# Side-chain changes in a nanobody designed against a Nostoc TIGR04076 family protein

The surface covered by the binder was formed largely by β-strands and displayed a cluster of aromatic and aliphatic side chains. It belonged to a TIGR04076 family protein from Nostoc, possibly represented here by a single domain, and the binder was a 112-residue nanobody (VHH). All structures and effects on binding were computed, and none was measured in an experiment.

Target sequence: MGTIKDIQNGDLKCYVTVVDEKGKLYEGVGATFEVCKPEKYVNKKVKMSYGLENVSDCQSSEPCGKTIEEWLITNIEIQE

Starting nanobody: EVQLVESGGGLVQAGGSLRLSCVASGITLSEFLTAWYRQPPGNERDWVATITEDGTYYADSVKGRFTVSRDNAKNTLYLQMNSLEPEDTATYYCWDFMHNIWGQGTLVTVSS

Predicted complex (target, then binder):
């Protein structure tokens, strides 16, 4: 459980900044585009769920059709 | 300085076993999610195994042969690899989800 401080839409995935209950800051935590809703979640206390997702593994050139399985935040549940 | 350092790789015969270690320094390994990936020579990096607070998860290709574990007191992630096959030959990397950092890798070579 933690408080979301920022959500940024990236080229390949969404990036979340969160502070946990101990005050530790985590930047650049990967998330699916489905949860990429800063107006909904920023400054909210949340519980996050994780899953293994396919993410593009192309190096910012033309699409290569190749993906890598990567663990991402897949669901965010607002608490309170 | 923040680092993940893998060790325990080497040359092993098919059917053999190895145990890999990943020691974190400068950070505490996340209790939520840490993982092993591997990159076979000349190929893409593939997910191997993940440990979370709720359990362990494995790629189909290693299920039943590999066991991931974590010792939080030693800040160390482990991968026990049994019944090794030549296709397990790869550089093995550890990764921490919350810190989004990778280790340097340790090479495992499985000969027939």
């Amino acid at each position: 459980m933690g408080t979301i401080k920022d959500i940024q839409n990236g080229d390949l995935k969404c990036y979340v900044t969160v502070v946990d209950e101990k005050g530790k800051l985590y930047e650049g935590v990967g998330a699916t585009f489905e949860v990429c809703k800063p107006e909904k979640y920023v400054n909210k206390k949340v519980k996050m769920s994780y899953g293994l997702e396919n993410v593009s593994d192309c190096q910012s050139s033309e699409p290569c059709g190749k993906t890598i399985e990567e663990w991402l935040i897949t669901n965010i549940e607002i608490q309170e | 300085e923040v680092q993940l350092v893998e060790s325990g790789g080497g040359l092993v015969q098919a059917g053999g076993s190895l145990r890999l270690s990943c020691v974190a320094s400068g950070i505490t390994l996340s209790e939520f999610l840490t993982a092993w990936y591997r990159q076979p020579p000349g190929n893409e990096r593939d997910w191997v195994a993940t440990i979370t607070e709720d359990g362990t998860y494995y790629a189909d290709s290693v299920k039943g042969r590999f066991t991931v574990s974590r010792d939080n007191a030693k800040n160390t992630l482990y991968l026990q690899m049994n019944s090794l096959e030549p296709e397990d030959t790869a550089t093995y990397y550890c990764w921490d989800f919350m810190h989004n950092i990778w280790g340097q890798g340790t090479l495992v070579t499985v000969s027939s």

Residues were numbered sequentially along each chain, without an antibody numbering scheme. In the starting model, nanobody L33, W47, T50, Y57, W95 and F97 surrounded target W71, while CDR3 also reached target Y26 and V29. Each variant carried one change to the nanobody and was compared with the working design, the best obtained up to that point.

## CDR1 and the edge of CDR2

T34N altered a CDR1 threonine that had no steady contact with the target. Predicted affinity was higher, and N34 was carried into the working design. The asparagine made no steady contact either, and nanobody F97 lost its packing against target W71. The contacts did not explain the gain.

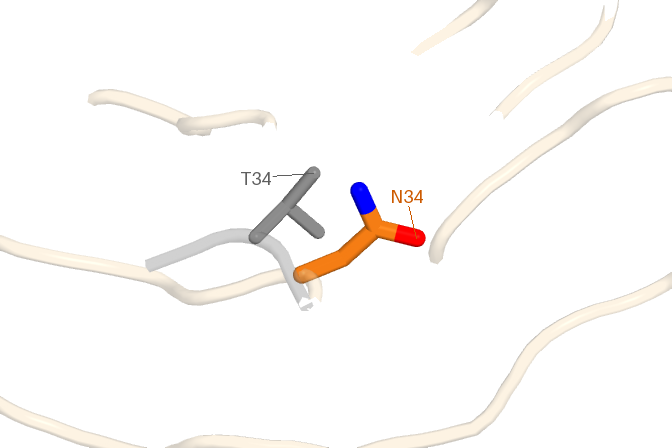
T34N in the color scheme of the close-ups (old side chain gray, new one orange, target residues blue), with no target residue near enough to be drawn. These views use one predicted model apiece and draw its polar contacts as dashes; a bond that most other predictions lack is treated as absent in the text.

E53S shortened a CDR2 glutamate that only grazed target Y50. The variant had lower predicted affinity. It could not be placed on the target with confidence, so the serine's contacts were unknown. The glutamate may have contributed through its charge more than through packing.

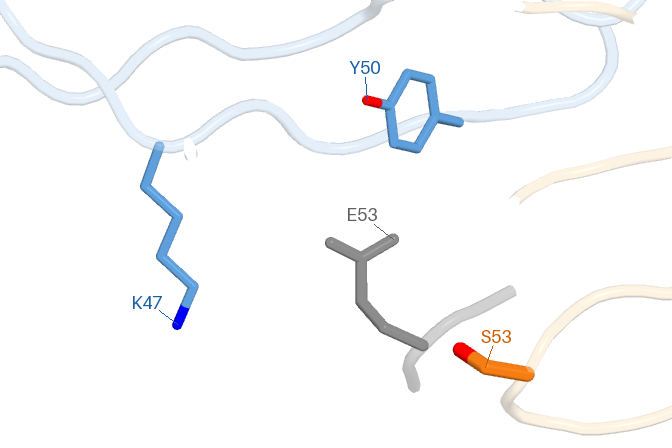
E53S beside target K47 and Y50.

E53V put a branched hydrophobic side chain in place of the same glutamate, at the fringe of target Y50. Predicted affinity was lower here too, and no reliable complex emerged. Serine and valine differ in polarity but are both short and neutral, which suggested that the length or charge of E53 mattered.

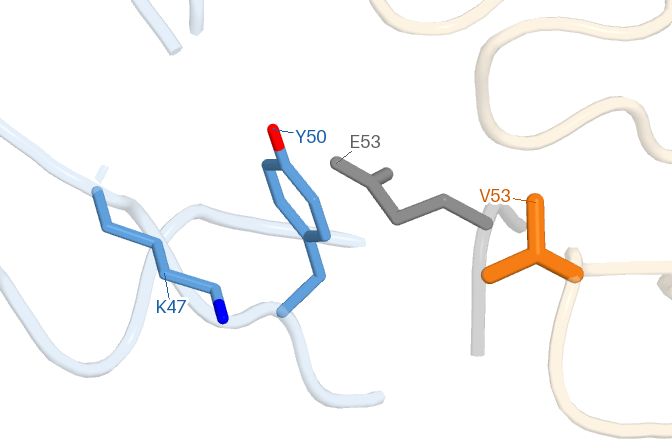
E53V with target K47 and Y50.

## The patch around target Y50 and W71

F97Y added a hydroxyl to the CDR3 phenylalanine that packed against target V29, Y50, L72 and I73. Predicted affinity was much lower. The binding orientation became uncertain, but a plausible cause was that this largely hydrophobic site had little room for an extra polar group.

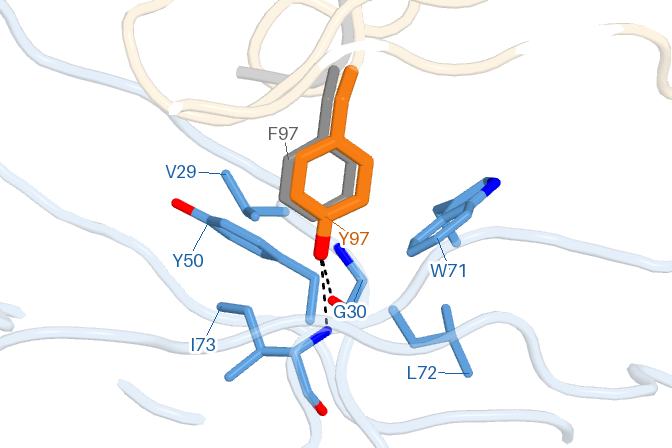
F97Y among target V29, G30, Y50, W71, L72 and I73.

L33R introduced a long, charged side chain in CDR1, where leucine had rested against target Y50 and W71. The result was a far lower predicted affinity, with no dependable model of the complex. Arginine can stack on aromatic rings, but here it was probably too long and too costly to strip of water.

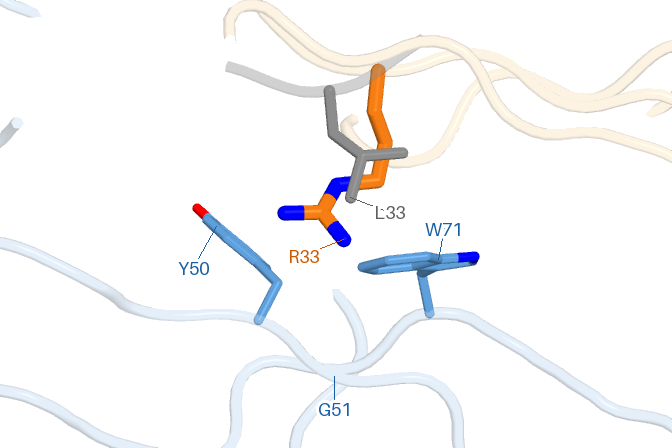
L33R next to target Y50, G51 and W71.

T52G removed the side chain of a CDR2 threonine that lightly touched target Y50. This gave lower predicted affinity. Glycine made no steady contact, and nanobody F32 and W47 lost their packing on target Y50 and W71, respectively, although nanobody Y37 gained target I68 and F97 regained W71. The threonine may have helped to hold CDR2 in shape, which a flexible glycine would do less well.

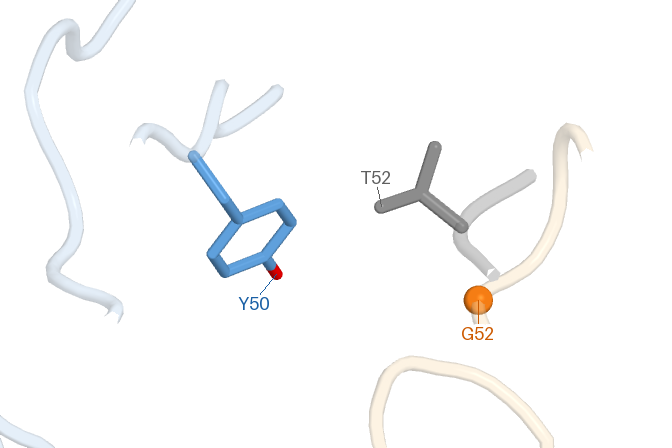
T52G beside target Y50.

L33I exchanged the leucine on target Y50 and W71 for its β-branched isomer. Predicted affinity was lower. Isoleucine still packed against both rings, but the surrounding contacts shifted: nanobody F97 traded target I73 for W71, F32 left target Y50, and R45 met target I68. Hydrophobicity alone therefore seemed insufficient, and the position of the branch probably affected how the nanobody sat.

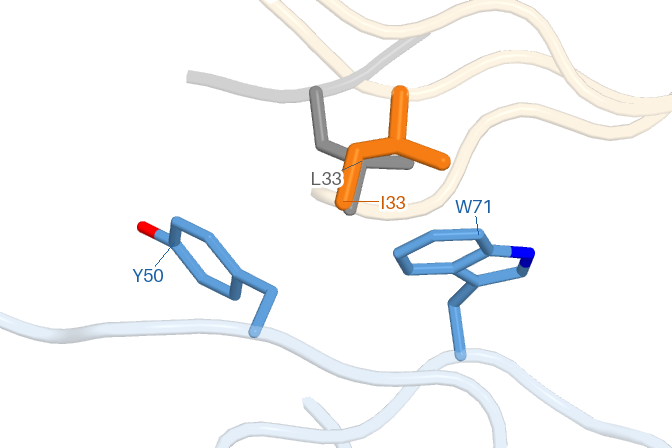
L33I against target Y50 and W71.

L33F placed an aromatic ring where the leucine met target Y50 and W71. Predicted affinity was far lower, and the nanobody had no well-defined placement. Across the three changes at this position, the similarly sized isoleucine cost less than either larger residue, consistent with a tight space that suited leucine.

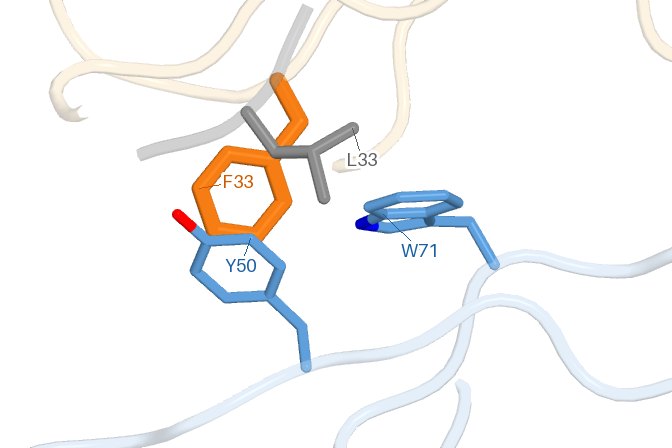
L33F with target Y50 and W71.

Y57L replaced a CDR2 tyrosine that lay against target W71. The change led to lower predicted affinity and left the complex too uncertain for contacts to be assigned. Leucine, being shorter and nonplanar, may have covered the tryptophan less well than the tyrosine ring did.

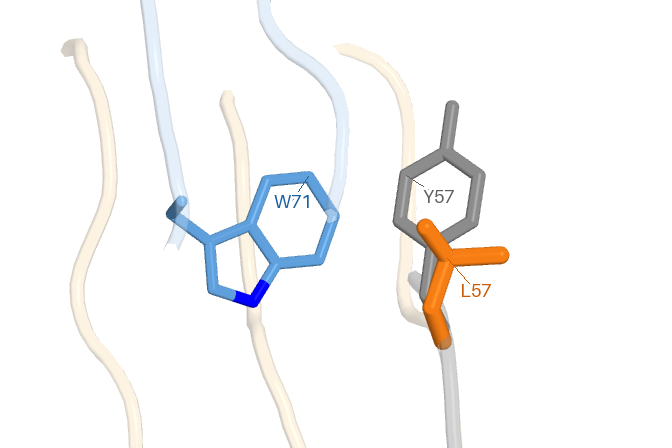
Y57L alongside target W71.

F97H substituted a smaller, polar ring for the phenylalanine in contact with target V29, Y50, L72 and I73. Predicted affinity was much lower, without a trustworthy binding orientation. As with tyrosine, retaining a ring was not enough, probably because its polar atoms were poorly matched to these hydrophobic neighbors.

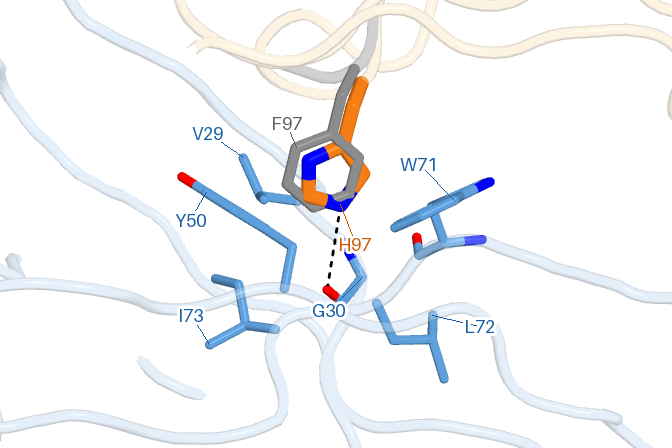
F97H surrounded by target V29, G30, Y50, W71, L72 and I73.

## CDR3 and the CDR2 rim

H99G removed a CDR3 histidine side chain that packed against target Y26. Predicted affinity was much higher, and G99 joined N34 in the working design. The glycine only brushed Y26, but nanobody M98 now reached target V18 and F97 recovered target W71, while F32 lost its contact with target Y50. Removing the histidine's bulk, or adding backbone freedom, may have let its two CDR3 neighbors settle more closely onto the target.

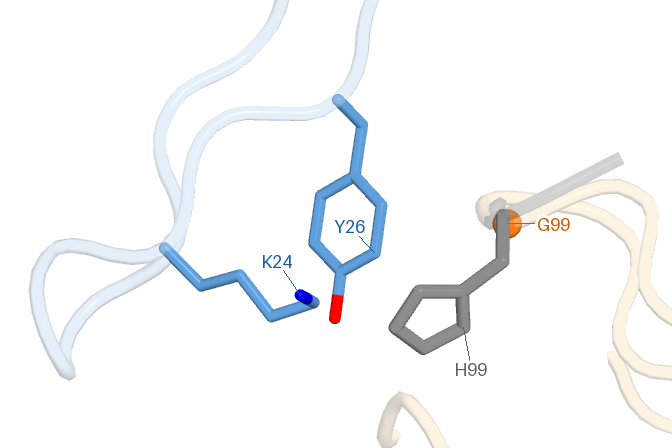
H99G near target K24 and Y26.

E53S was then made in the T34N/H99G background, where the glutamate lightly touched target M1, M48 and Y50. The variant had lower predicted affinity. Serine gave up those contacts and only grazed target K47. An attraction between glutamate and that nearby lysine could have accounted for the difference, although no salt bridge between them was identified.

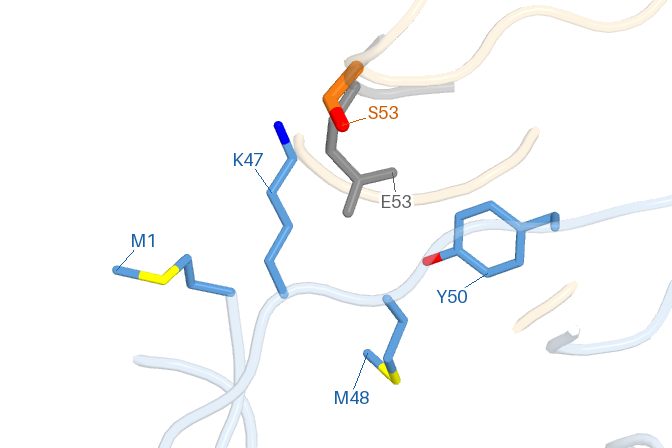
E53S with target M1, K47, M48 and Y50.

F97Y was also examined in this background, in which the phenylalanine contacted target V29, Y50, W71, L72 and I73. Predicted affinity was far lower. Tyrosine kept the first three contacts and formed hydrogen bonds to the backbone of target G30 and W71, but no longer packed against L72 or I73. Nanobody F32 and M98 picked up target Y26 and Y50, respectively. The new hydrogen bonds apparently did not repay the lost packing and the cost of burying a hydroxyl.

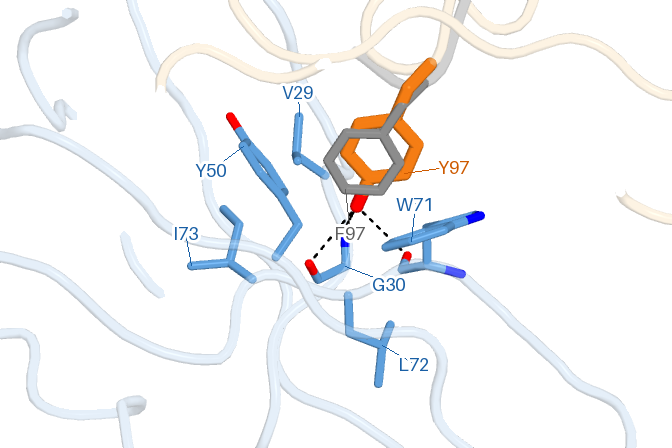
F97Y at the site formed by target V29, G30, Y50, W71, L72 and I73.

E53F brought a large hydrophobic ring to the position where glutamate skimmed target M1, M48 and Y50. Much lower predicted affinity followed, and the complex could not be modeled reliably. Although two methionines and a tyrosine lay nearby, any packing they offered seemed unable to make up for the loss of the glutamate.

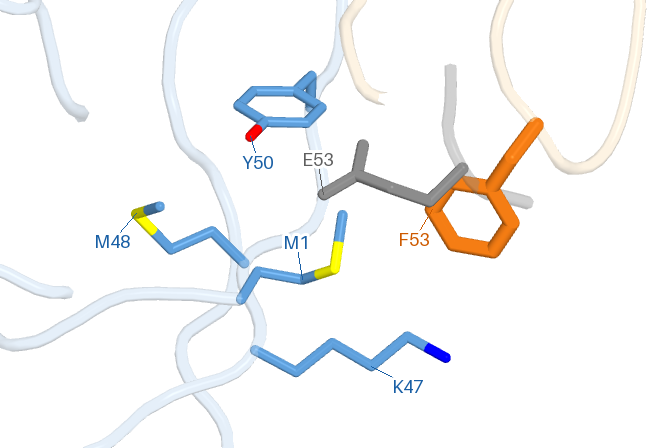
F97's counterpart in CDR2, position 53, carrying E53F beside target M1, K47, M48 and Y50.

F97L offered an aliphatic side chain in place of the ring that spanned target V29, Y50, W71, L72 and I73. Predicted affinity was much lower. Leucine retained only V29 and Y50. Nanobody F32 moved from target M1 and M48 to Y26, and Y37 gained a hydrogen bond to the backbone of target E69. Taken with the tyrosine and histidine variants, this suggested that the site needed both the reach of a six-membered ring and a wholly nonpolar side chain.

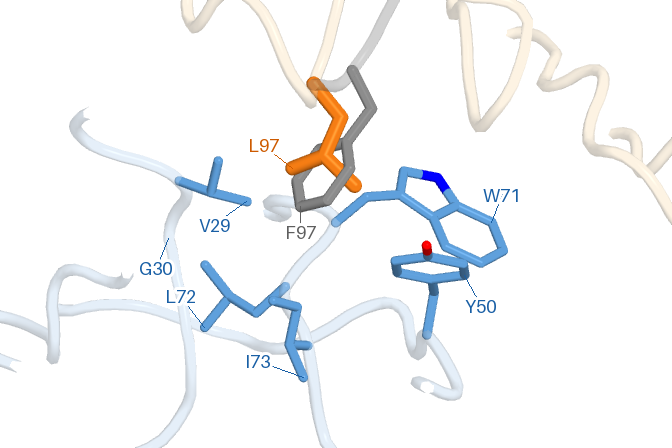
F97L among target V29, G30, Y50, W71, L72 and I73.

E53V, made in the T34N/H99G background, replaced the glutamate bordering target M1, M48 and Y50. The variant showed far lower predicted affinity. Valine had no steady contact, nanobody F32 lost target M1 and M48, and nanobody T52 lost target Y50. The effect extended beyond the changed residue, perhaps because E53 helped to position this edge of the nanobody.

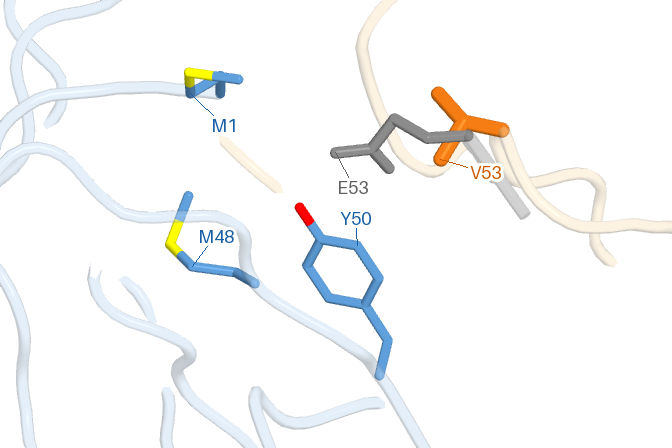
E53V near target M1, M48 and Y50.

M98W enlarged the CDR3 methionine that packed against target V18, Y26 and V29. Predicted affinity was much lower, and the nanobody's position was left unresolved. A slender, flexible methionine could adapt to these three side chains, whereas the rigid indole was probably too bulky.

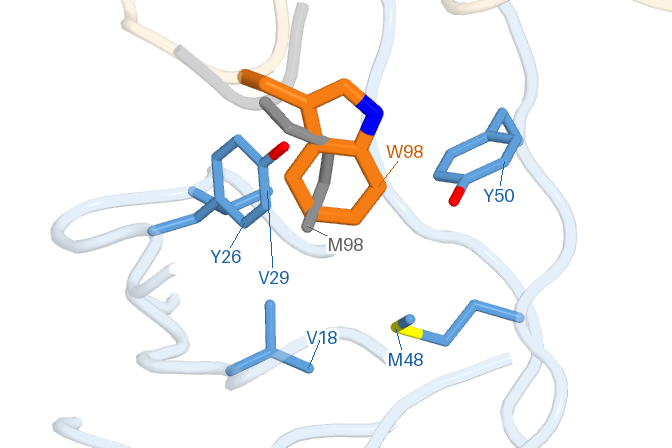
M98W with target V18, Y26, V29, M48 and Y50.

E53K reversed the charge of the glutamate at the margin of target M1, M48 and Y50. This produced a far lower predicted affinity and no credible complex. Repulsion from target K47 was a possible cause. Lysine preserved a long side chain, so the simplest inference from all the changes here was that the negative charge mattered.

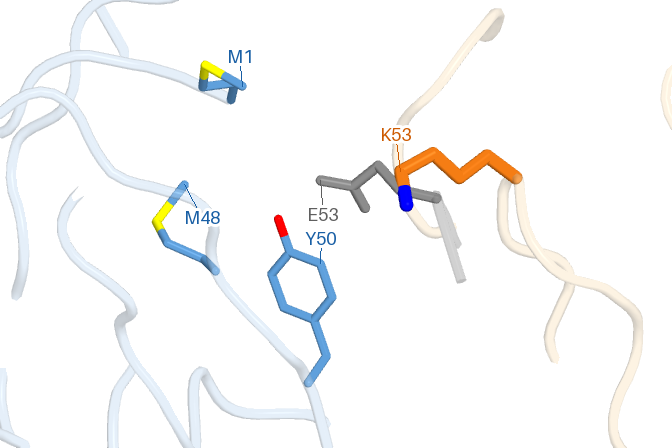
E53K beside target M1, M48 and Y50.

G55D added an acidic side chain at a CDR2 glycine with no steady target contact. Predicted affinity was higher, and the change was retained. The aspartate had no steady contact either, but nanobody T28 in CDR1 gained a hydrogen bond to target K22. Any benefit was presumably indirect, through loop shape or long-range charge effects, and the contacts did not establish which.

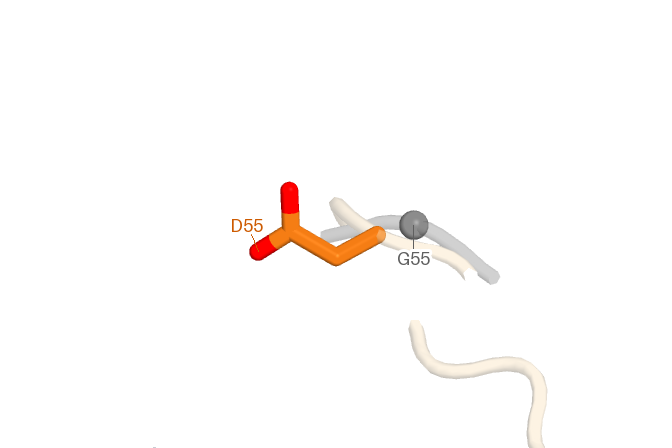
G55D, with no target residue close enough to be drawn.

## The assembled interface

The best design overall was T34N/G55D/H99G. Its predicted affinity was much higher than that of the starting nanobody, and its interface was modeled with confidence.

Final nanobody: EVQLVESGGGLVQAGGSLRLSCVASGITLSEFLNAWYRQPPGNERDWVATITEDDTYYADSVKGRFTVSRDNAKNTLYLQMNSLEPEDTATYYCWDFMGNIWGQGTLVTVSS

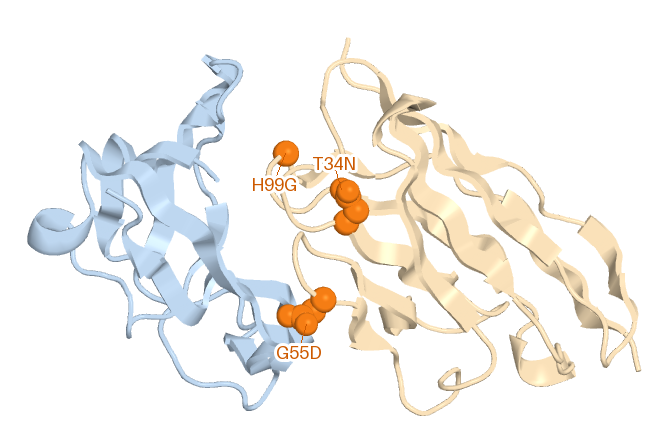
The whole final complex, with the target in pale blue, the nanobody in pale orange and the side chains that differ from the start as orange spheres.

The predictions favored a closely fitted hydrophobic center. Nanobody position 97 called for phenylalanine, spanning target V29, Y50, W71, L72 and I73. Position 33 suited leucine against target Y50 and W71, position 57 an aromatic ring against W71, and position 98 a flexible methionine over target V18, Y26 and V29. Nanobody W47, T50 and W95 completed the packing around target W71, with T50 also forming a hydrogen bond, but these three were never varied.

Around this center, the predictions favored glycine at nanobody position 99, asparagine at 34, threonine at 52, and acidic residues at 53 and 55. In the final model, nanobody D54 formed a salt bridge with target K47, while CDR1 contributed I27 against target K24, T28 bonded to target K22, and F32 against target M1, D20 and M48. Nanobody E31 lay near the like charges of target D20 and E21, a possible liability that went untested.

The changes to avoid, according to the predictions, were added bulk at nanobody positions 33 and 98, polar or smaller side chains at 97, and loss of the glutamate at 53, even though that residue made little direct contact.